# Designing a nanobody against an antibiotic biosynthesis monooxygenase family protein

The target is an antibiotic biosynthesis monooxygenase family protein from Actinomycetes, possibly a single domain of it: MITLDGFDGALPLPAQLDALDIDQLGGAVTVVNVFVAPEGKKEEVVAAWTLDAKIMQAQQGYVRAQLYSAPGDSPVLVNVAVWESAAALATAINNIEFRQTLARYPDGTISHPQMVQPVAIPGVCGT

The starting nanobody, numbered sequentially along its chain: EVQLVESGGGVVQPGGSLRLSCVASRITFDPLFMAWYRQTPGNQRDWLATISDEGRSYYADSVKGRFTVSRDNAKNTVYLQMNSLRPEDTALYYCRDWLSDYWGQGTLVTVSS

Computed backbone of the complex, before any changes:
Amino acid sequence: MITLDGFDGALPLPAQLDALDIDQLGGAVTVVNVFVAPEGKKEEVVAAWTLDAKIMQAQQGYVRAQLYSAPGDSPVLVNVAVWESAAALATAINNIEFRQTLARYPDGTISHPQMVQPVAIPGVCGT
Amino acid sequence: EVQLVESGGGVVQPGGSLRLSCVASRITFDPLFMAWYRQTPGNQRDWLATISDEGRSYYADSVKGRFTVSRDNAKNTVYLQMNSLRPEDTALYYCRDWLSDYWGQGTLVTVSS
Repeated sequence: MITLDGFDGALPLPAQLDALDIDQLGGAVTVVNVFVAPEGKKEEVVAAWTLDAKIMQAQQGYVRAQLYSAPGDSPVLVNVAVWESAAALATAINNIEFRQTLARYPDGTISHPQMVQPVAIPGVCGT
Repeated sequence: EVQLVESGGGVVQPGGSLRLSCVASRITFDPLFMAWYRQTPGNQRDWLATISDEGRSYYADSVKGRFTVSRDNAKNTVYLQMNSLRPEDTALYYCRDWLSDYWGQGTLVTVSS
């Protein structure tokens, strides 16, 4: 079973969405999701992610996603996915086909998703 | 389809305690997250607490320290222990699987002297 708890001190994704008034949150949102694959199972995690990404690509409000692999022997993968709004993201994660893809991840897969938005710092980033 | 039934509401004095229960009537789902919400008339539902399938719990600031969420997987049941109740805790209380769009009828908690 995949573990979807947040990092220490952070809310898991469902609670992140529940704790916000997502209809009042403006602008696109990004989900940064850090995976830790079980020993020897990194390619299986990529395969499971591929299935879930195809379902998510079809959802209204999907913008783009990129899966990154930590180089070398590291078990870490990072997904960066952009949605038009928090509401679109909330609807997409309630899709039953997406829920069914979660069972495709190898047992012991850890996932730490965090919803974020750009910070605009003049002269540095996000402007 | 997971069906969830809330119970344990009632009338209680300020400072009192109640324990709410949420029983899943279908066990073909293994919900990763279960959550409690409350709603007062004319307002949207407020999130209160979430519990993961591994037993980690998360709370809204308004109830932290007073409410405790727990689960008994053998009984397919999630609980909300509410202590130090205040009149502003009067509401209709709901539980929900994270991925469900189902809202049951809830269980009413009234805190009044």

All structures and binding changes described here are computed predictions, not laboratory measurements.

## CDR2 and the target's N-terminal loop

The first trial pairs Asp30Asn with Tyr58Val. Binder Asp30 has no steady contact, while Tyr58 rests against target Leu11 and Pro12. With these edits, predicted binding gets worse. The variant has no reliable pose. Valine is probably too short to cover the nonpolar surface under the ring, although a contribution from Asp30Asn cannot be excluded.

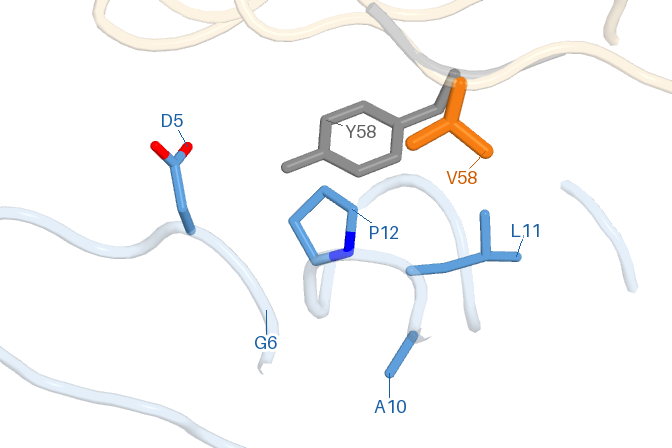
Tyr58Val near target Leu11 and Pro12, with the variant laid onto the earlier pose, the old side chain in gray, the new one in orange and target residues in blue. Here and below, any dashes link polar atoms that lie close in one sampled model; a bond that most other predictions lack is treated as absent in the text.

Asp53Leu replaces a CDR2 residue that only grazes target Met1. The variant is predicted to engage the target about as strongly as the best design so far, and it is not kept. Leucine makes no steady contact, which suggests that a nonpolar side chain alone is not enough to gain anything here.

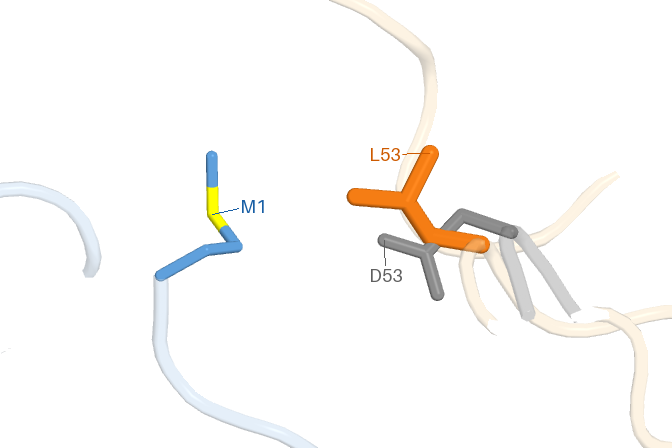
Asp53Leu beside target Met1.

## CDR3 and the target's helices

Trp98Val changes the CDR3 residue that lies against target Pro14 and Ile93. Following this edit, the binder is expected to bind more weakly. No dependable pose emerges. The broad indole ring spans residues from two helices, and a small branched side chain probably cannot bridge them.

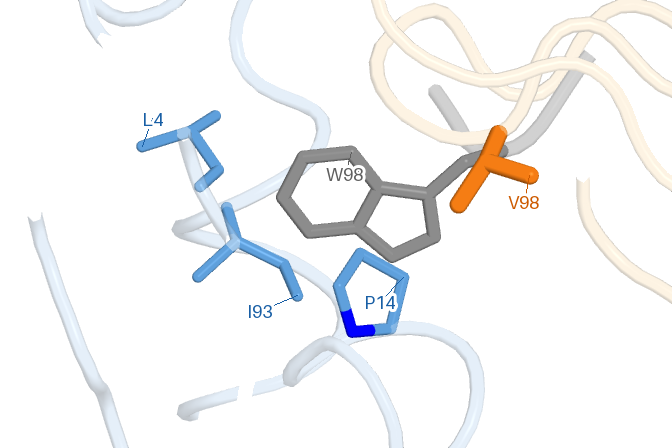
Trp98Val with target Leu4, Pro14 and Ile93.

Arg96Glu reverses the charge of the binder residue that forms a salt bridge with target Asp18. The edit is predicted to be unfavorable for binding. The placement of the binder becomes uncertain, most likely because an attractive ion pair gives way to two carboxylates that repel each other.

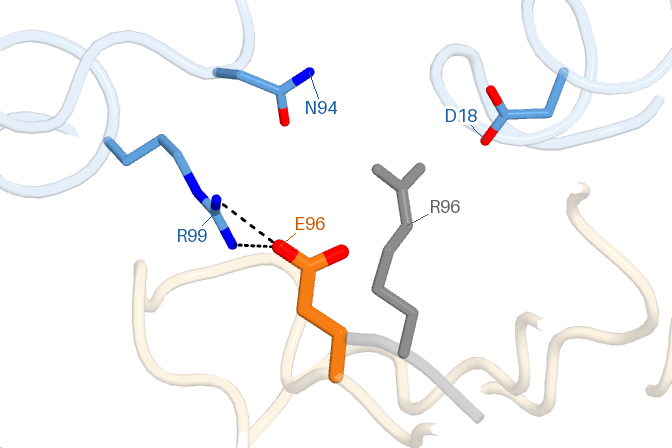
Arg96Glu with target Asp18, Asn94 and Arg99.

The next trial combines Phe29Tyr, Ala35Leu and Asp97Lys. In the binder, Phe29 leans on target Arg99, Ala35 brushes target Asp18, and Asp97 forms a salt bridge with target Arg99. Modelled binding after these edits is weaker. There is no trustworthy pose to inspect. Lysine may repel the arginine and leucine may crowd Asp18, but the effects cannot be separated.

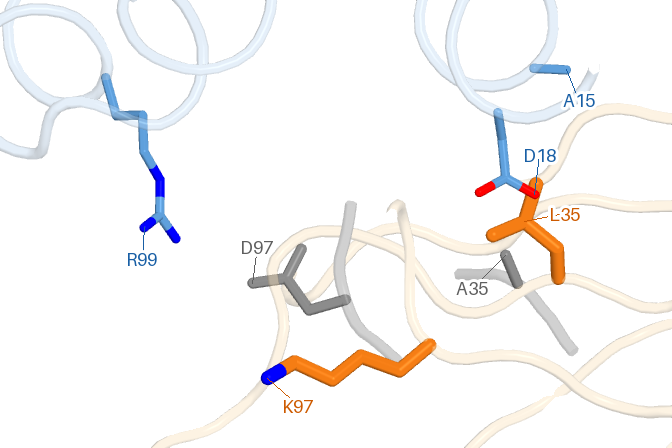
Ala35Leu and Asp97Lys with target Ala15, Asp18 and Arg99.

## Around target Met1 and Arg99

Phe29Tyr now comes with Asp53Ile. The original binder residues lie against target Arg99 and just within reach of target Met1, respectively. When it comes to this pair, predicted binding gets better, and the variant becomes the best design so far. Ile53 packs against Met1, while Tyr29 has no steady contact. Isoleucine's branching may fit the methionine in a way leucine's does not, but neither edit is tested alone.

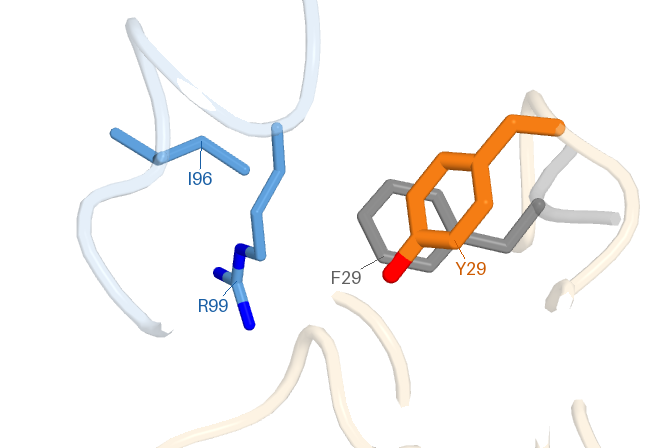
Phe29Tyr with target Ile96 and Arg99.

Ser100Tyr alters a CDR3 residue in light contact with target Asn94 and Arg99. This variant is predicted to engage the target more strongly than the best design so far, and it takes its place. The tyrosine itself only skims target Arg99. Elsewhere, binder Trp98 gains a backbone hydrogen bond to target Asn94, and binder Arg56 stops packing on target Asp5. The benefit may come indirectly, from how CDR3 sits.

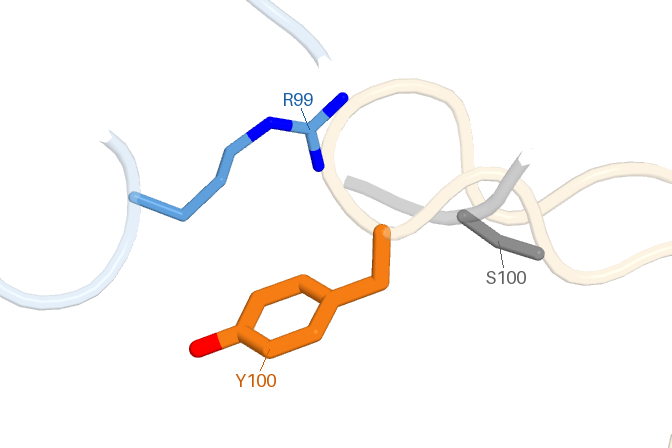
Ser100Tyr beside target Arg99.

## The binder's rings along Leu11, Pro12 and Pro14

Tyr58Arg and Tyr100His replace the binder tyrosines that cover target Leu11 and Pro12 and graze target Arg99, respectively. Following these edits, the binder is expected to bind far more weakly. It no longer settles into a credible pose. A flexible, charged arginine seems a poor substitute for a flat ring on a nonpolar patch, though the histidine may share the blame.

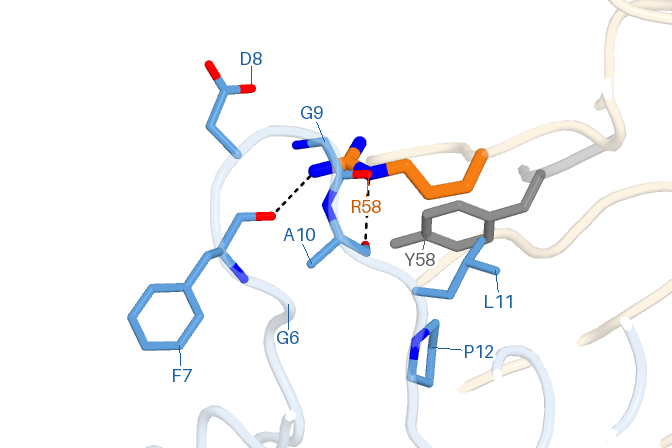
Tyr58Arg beside the target loop from Gly6 to Pro12.

Ile53Phe, Tyr58Gly and Tyr100Lys come together. Binder Ile53 sits against target Met1, Tyr58 against target Leu11 and Pro12, and Tyr100 at the edge of target Arg99. The combination is predicted to be strongly unfavorable for binding. The resulting pose is unreliable. Glycine removes all side-chain packing at position 58, lysine brings a positive charge near an arginine, and phenylalanine adds bulk by Met1. Any of these could contribute.

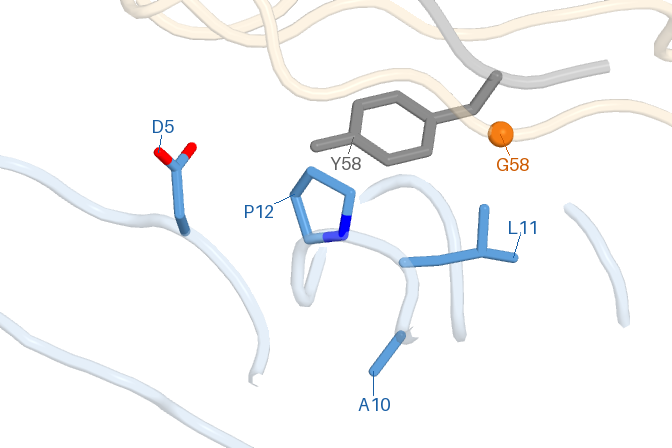
Tyr58Gly with target Asp5, Ala10, Leu11 and Pro12.

The next edits are Phe33Leu, Ser52Tyr and Trp98His. Binder Phe33 packs against target Leu4, Pro12 and Pro14, and Ser52 lightly touches target Asp5. Binder Trp98 by now contacts target Pro14, Leu17, Asp18 and Ile93, with a hydrogen bond to Asp18 and a backbone one to Asn94. Computed binding after these edits is much weaker. No clear pose remains. Shrinking two neighboring rings plausibly leaves Pro14 poorly covered, and the new tyrosine may also be too large for its place.

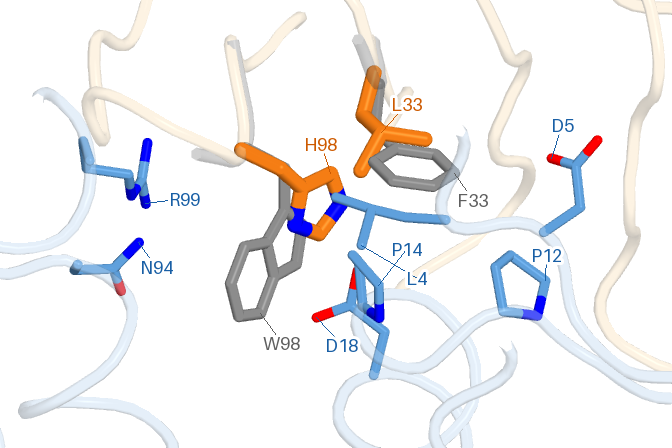
Trp98His and Phe33Leu near target Leu4, Pro12, Pro14 and Asp18, with the variant laid onto the earlier pose.

## The Arg99 helix and the target's N terminus

Leu99Phe enlarges a binder residue whose contact in the current design is a backbone hydrogen bond to target Arg99. With this edit, predicted binding gets much better, giving a new best design so far. The phenylalanine packs against target Leu4, Pro14, Ile93, Arg99 and Leu102, and makes a backbone hydrogen bond to Asn94. Binder Trp98 loses its packing on target Asp18. The larger ring appears to fill a mostly hydrophobic hollow that leucine leaves partly empty.

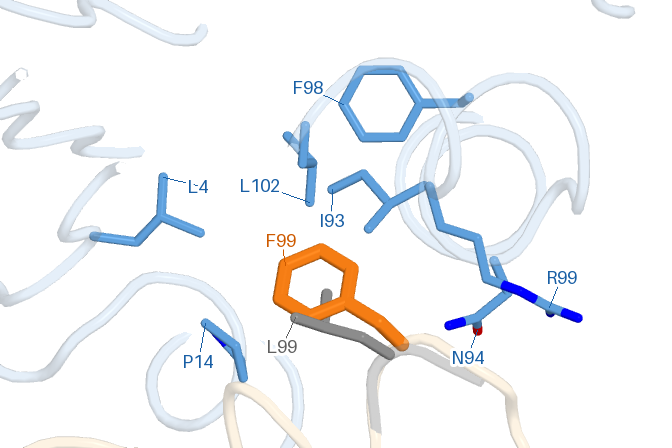
Leu99Phe among target Leu4, Pro14, Ile93, Asn94, Phe98, Arg99 and Leu102.

Pro31Leu, Glu54Gly and Tyr100Gly follow as a set. Binder Pro31 has no steady contact, Glu54 touches target Thr3 and lies near the like-charged Asp5, and Tyr100 now rests on target Arg99. The variant is predicted to engage the target more strongly than the best design so far, and all three edits are carried forward.

Leu31 and Gly54 make no steady contact, and Gly100 only brushes target Arg99. Binder Tyr58 gains a hydrogen bond to target Asp5, while Tyr29 and Trp98 pack on target Arg99 and Asp18, respectively. Binder Phe99 loses contact with target Leu4. Relief of the repulsion near Asp5 is a plausible explanation, though Glu54Gly is not isolated. A ring at position 100 seems dispensable in this setting.

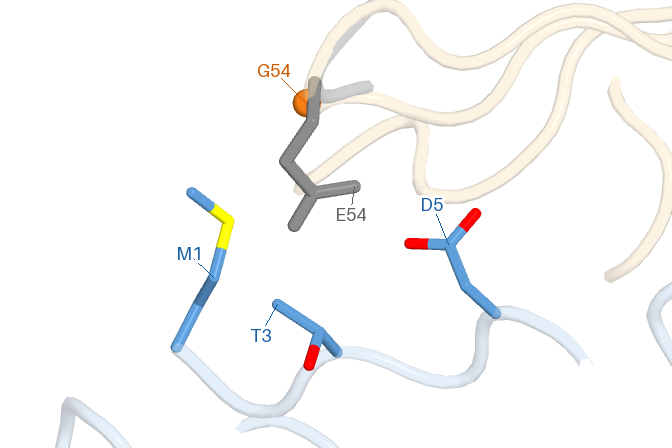
Glu54Gly with target Met1, Thr3 and Asp5.

Tyr29Asp and Ile53Leu change the binder residues that pack on target Arg99 and Met1. Following the pair, the binder is expected to bind more weakly. Both replacements keep only a faint contact with their partners. Binder Asp97 regains a salt bridge with target Arg99, but Arg96 loses a hydrogen bond to target Asn94. Asp29 forms no salt bridge despite its charge, and looser packing at either site could account for the decline.

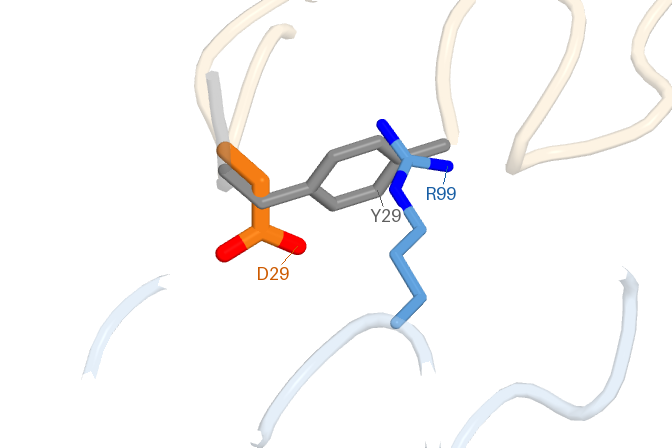
Tyr29Asp beside target Arg99.

## CDR1 and its aromatic partners in CDR2 and CDR3

Tyr29Asp is next paired with Trp98His. Binder Tyr29 lies on target Arg99, while Trp98 packs on target Pro14, Leu17, Asp18 and Ile93 and hydrogen-bonds to Asp18 and Asn94. These edits are predicted to be highly unfavorable for binding. The binder cannot be placed with confidence. Tyr29Asp does less harm in the previous pairing, which points toward histidine: it can donate a hydrogen bond but offers much less nonpolar surface than tryptophan.

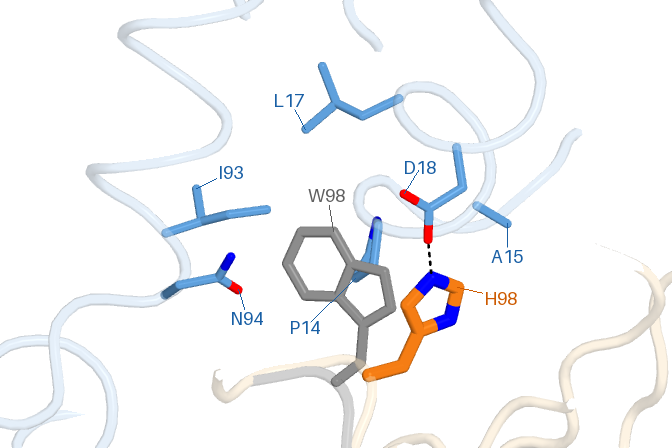
Trp98His with target Pro14, Leu17, Asp18, Ile93 and Asn94.

Phe33Leu returns alongside Tyr58Ser. Binder Phe33 covers target Leu4, Pro12 and Pro14, and Tyr58 covers target Leu11 and Pro12 while hydrogen-bonding to Asp5. Predicted binding after the two edits is far weaker. The model finds no convincing pose. Serine keeps a hydroxyl but lacks tyrosine's reach, and losing both rings probably strips much of the packing around Pro12.

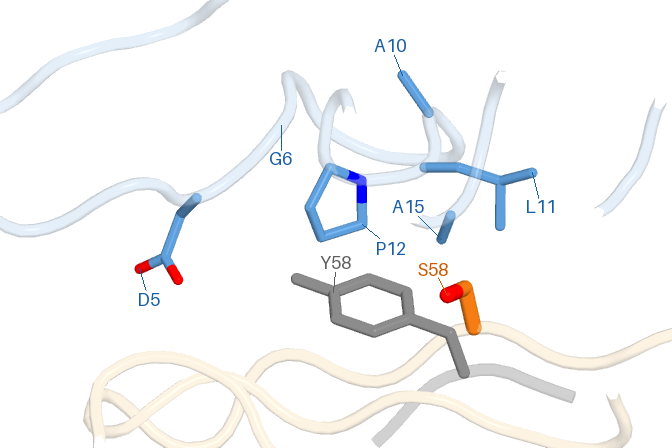
Tyr58Ser with target Asp5, Leu11 and Pro12.

## CDR3 between target Asp18 and Asn94

Gly100Asp and Asp101Glu alter adjacent binder residues, the first grazing target Arg99 and the second packing on target Asn94. When it comes to these edits, modelled binding gets much worse. Asp100 just reaches Asn94, and Glu101 has no steady contact. Binder Arg96 loses both its salt bridge with target Asp18 and its hydrogen bond to Asn94. Binder Trp98 loses its backbone bond to Asn94 and gains a hydrogen bond to the backbone of target Pro14. The altered acidic stretch may shift CDR3 or draw Arg96 away from its partners.

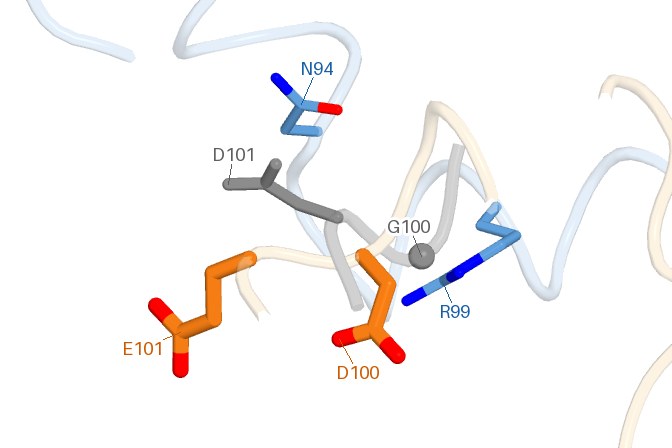
Gly100Asp and Asp101Glu with target Asn94 and Arg99.

Another trial joins Arg56Leu, Arg96Trp and Phe99Glu. Binder Arg56 packs on target Asp5, and Arg96 bonds to target Asp18 and Asn94. Binder Phe99 sits among target Pro14, Phe98, Arg99 and Leu102, with a backbone bond to Asn94. This variant is predicted to engage the target far less strongly than the best design so far. Its pose is undetermined. Losing the salt bridge and placing a carboxylate in a hydrophobic hollow are both likely costs, but no single edit can be blamed.

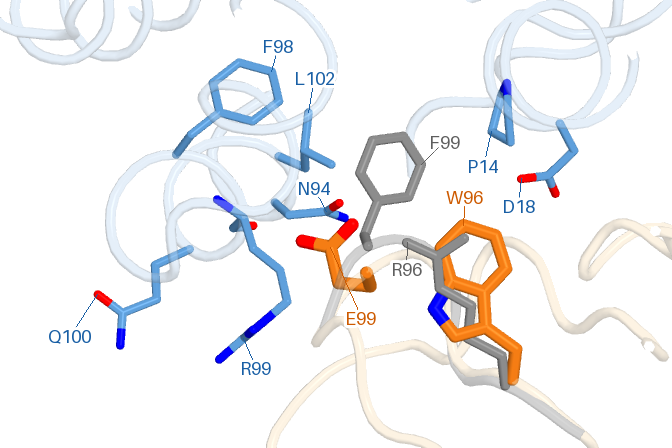
Phe99Glu and Arg96Trp near target Pro14, Asp18, Asn94, Phe98, Arg99 and Leu102, with the variant laid onto the earlier pose.

## What this target wants from a binder

The best design overall carries Phe29Tyr, Pro31Leu, Asp53Ile, Glu54Gly, Leu99Phe and Ser100Gly. It has a confidently modelled interface and is predicted to bind far better than the starting nanobody.

Its sequence is: EVQLVESGGGVVQPGGSLRLSCVASRITYDLLFMAWYRQTPGNQRDWLATISIGGRSYYADSVKGRFTVSRDNAKNTVYLQMNSLRPEDTALYYCRDWFGDYWGQGTLVTVSS

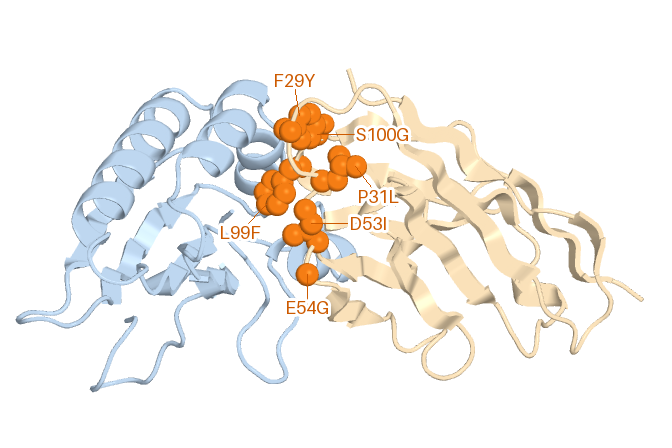
The final complex, with the target in pale blue, the binder in pale orange and the side chains that differ from the start as orange spheres.

The predictions favor large aromatic side chains over the target's nonpolar surface. Single edits support binder Trp98 across target Pro14 and Ile93, and binder Phe99 in the hollow beside target Leu102. Binder Tyr58 and Phe33 cover the stretch around target Pro12, and every variant replacing either fares worse, though always with other edits present.

They also favor a positive charge at binder position 96, where arginine pairs with target Asp18. Framework Tyr37 and Trp47 contact the same helix, but neither is tested. At the edges, evidence from combined edits supports a ring at binder position 29 against target Arg99, isoleucine at 53 against target Met1, and no acid at 54 near target Asp5. Position 100 accommodates tyrosine or glycine.

The changes to avoid, on these predictions, are shrinking the central rings, reversing the charge facing target Asp18, putting a charge in the hollow at binder position 99, and combining Asp100 with Glu101 in CDR3.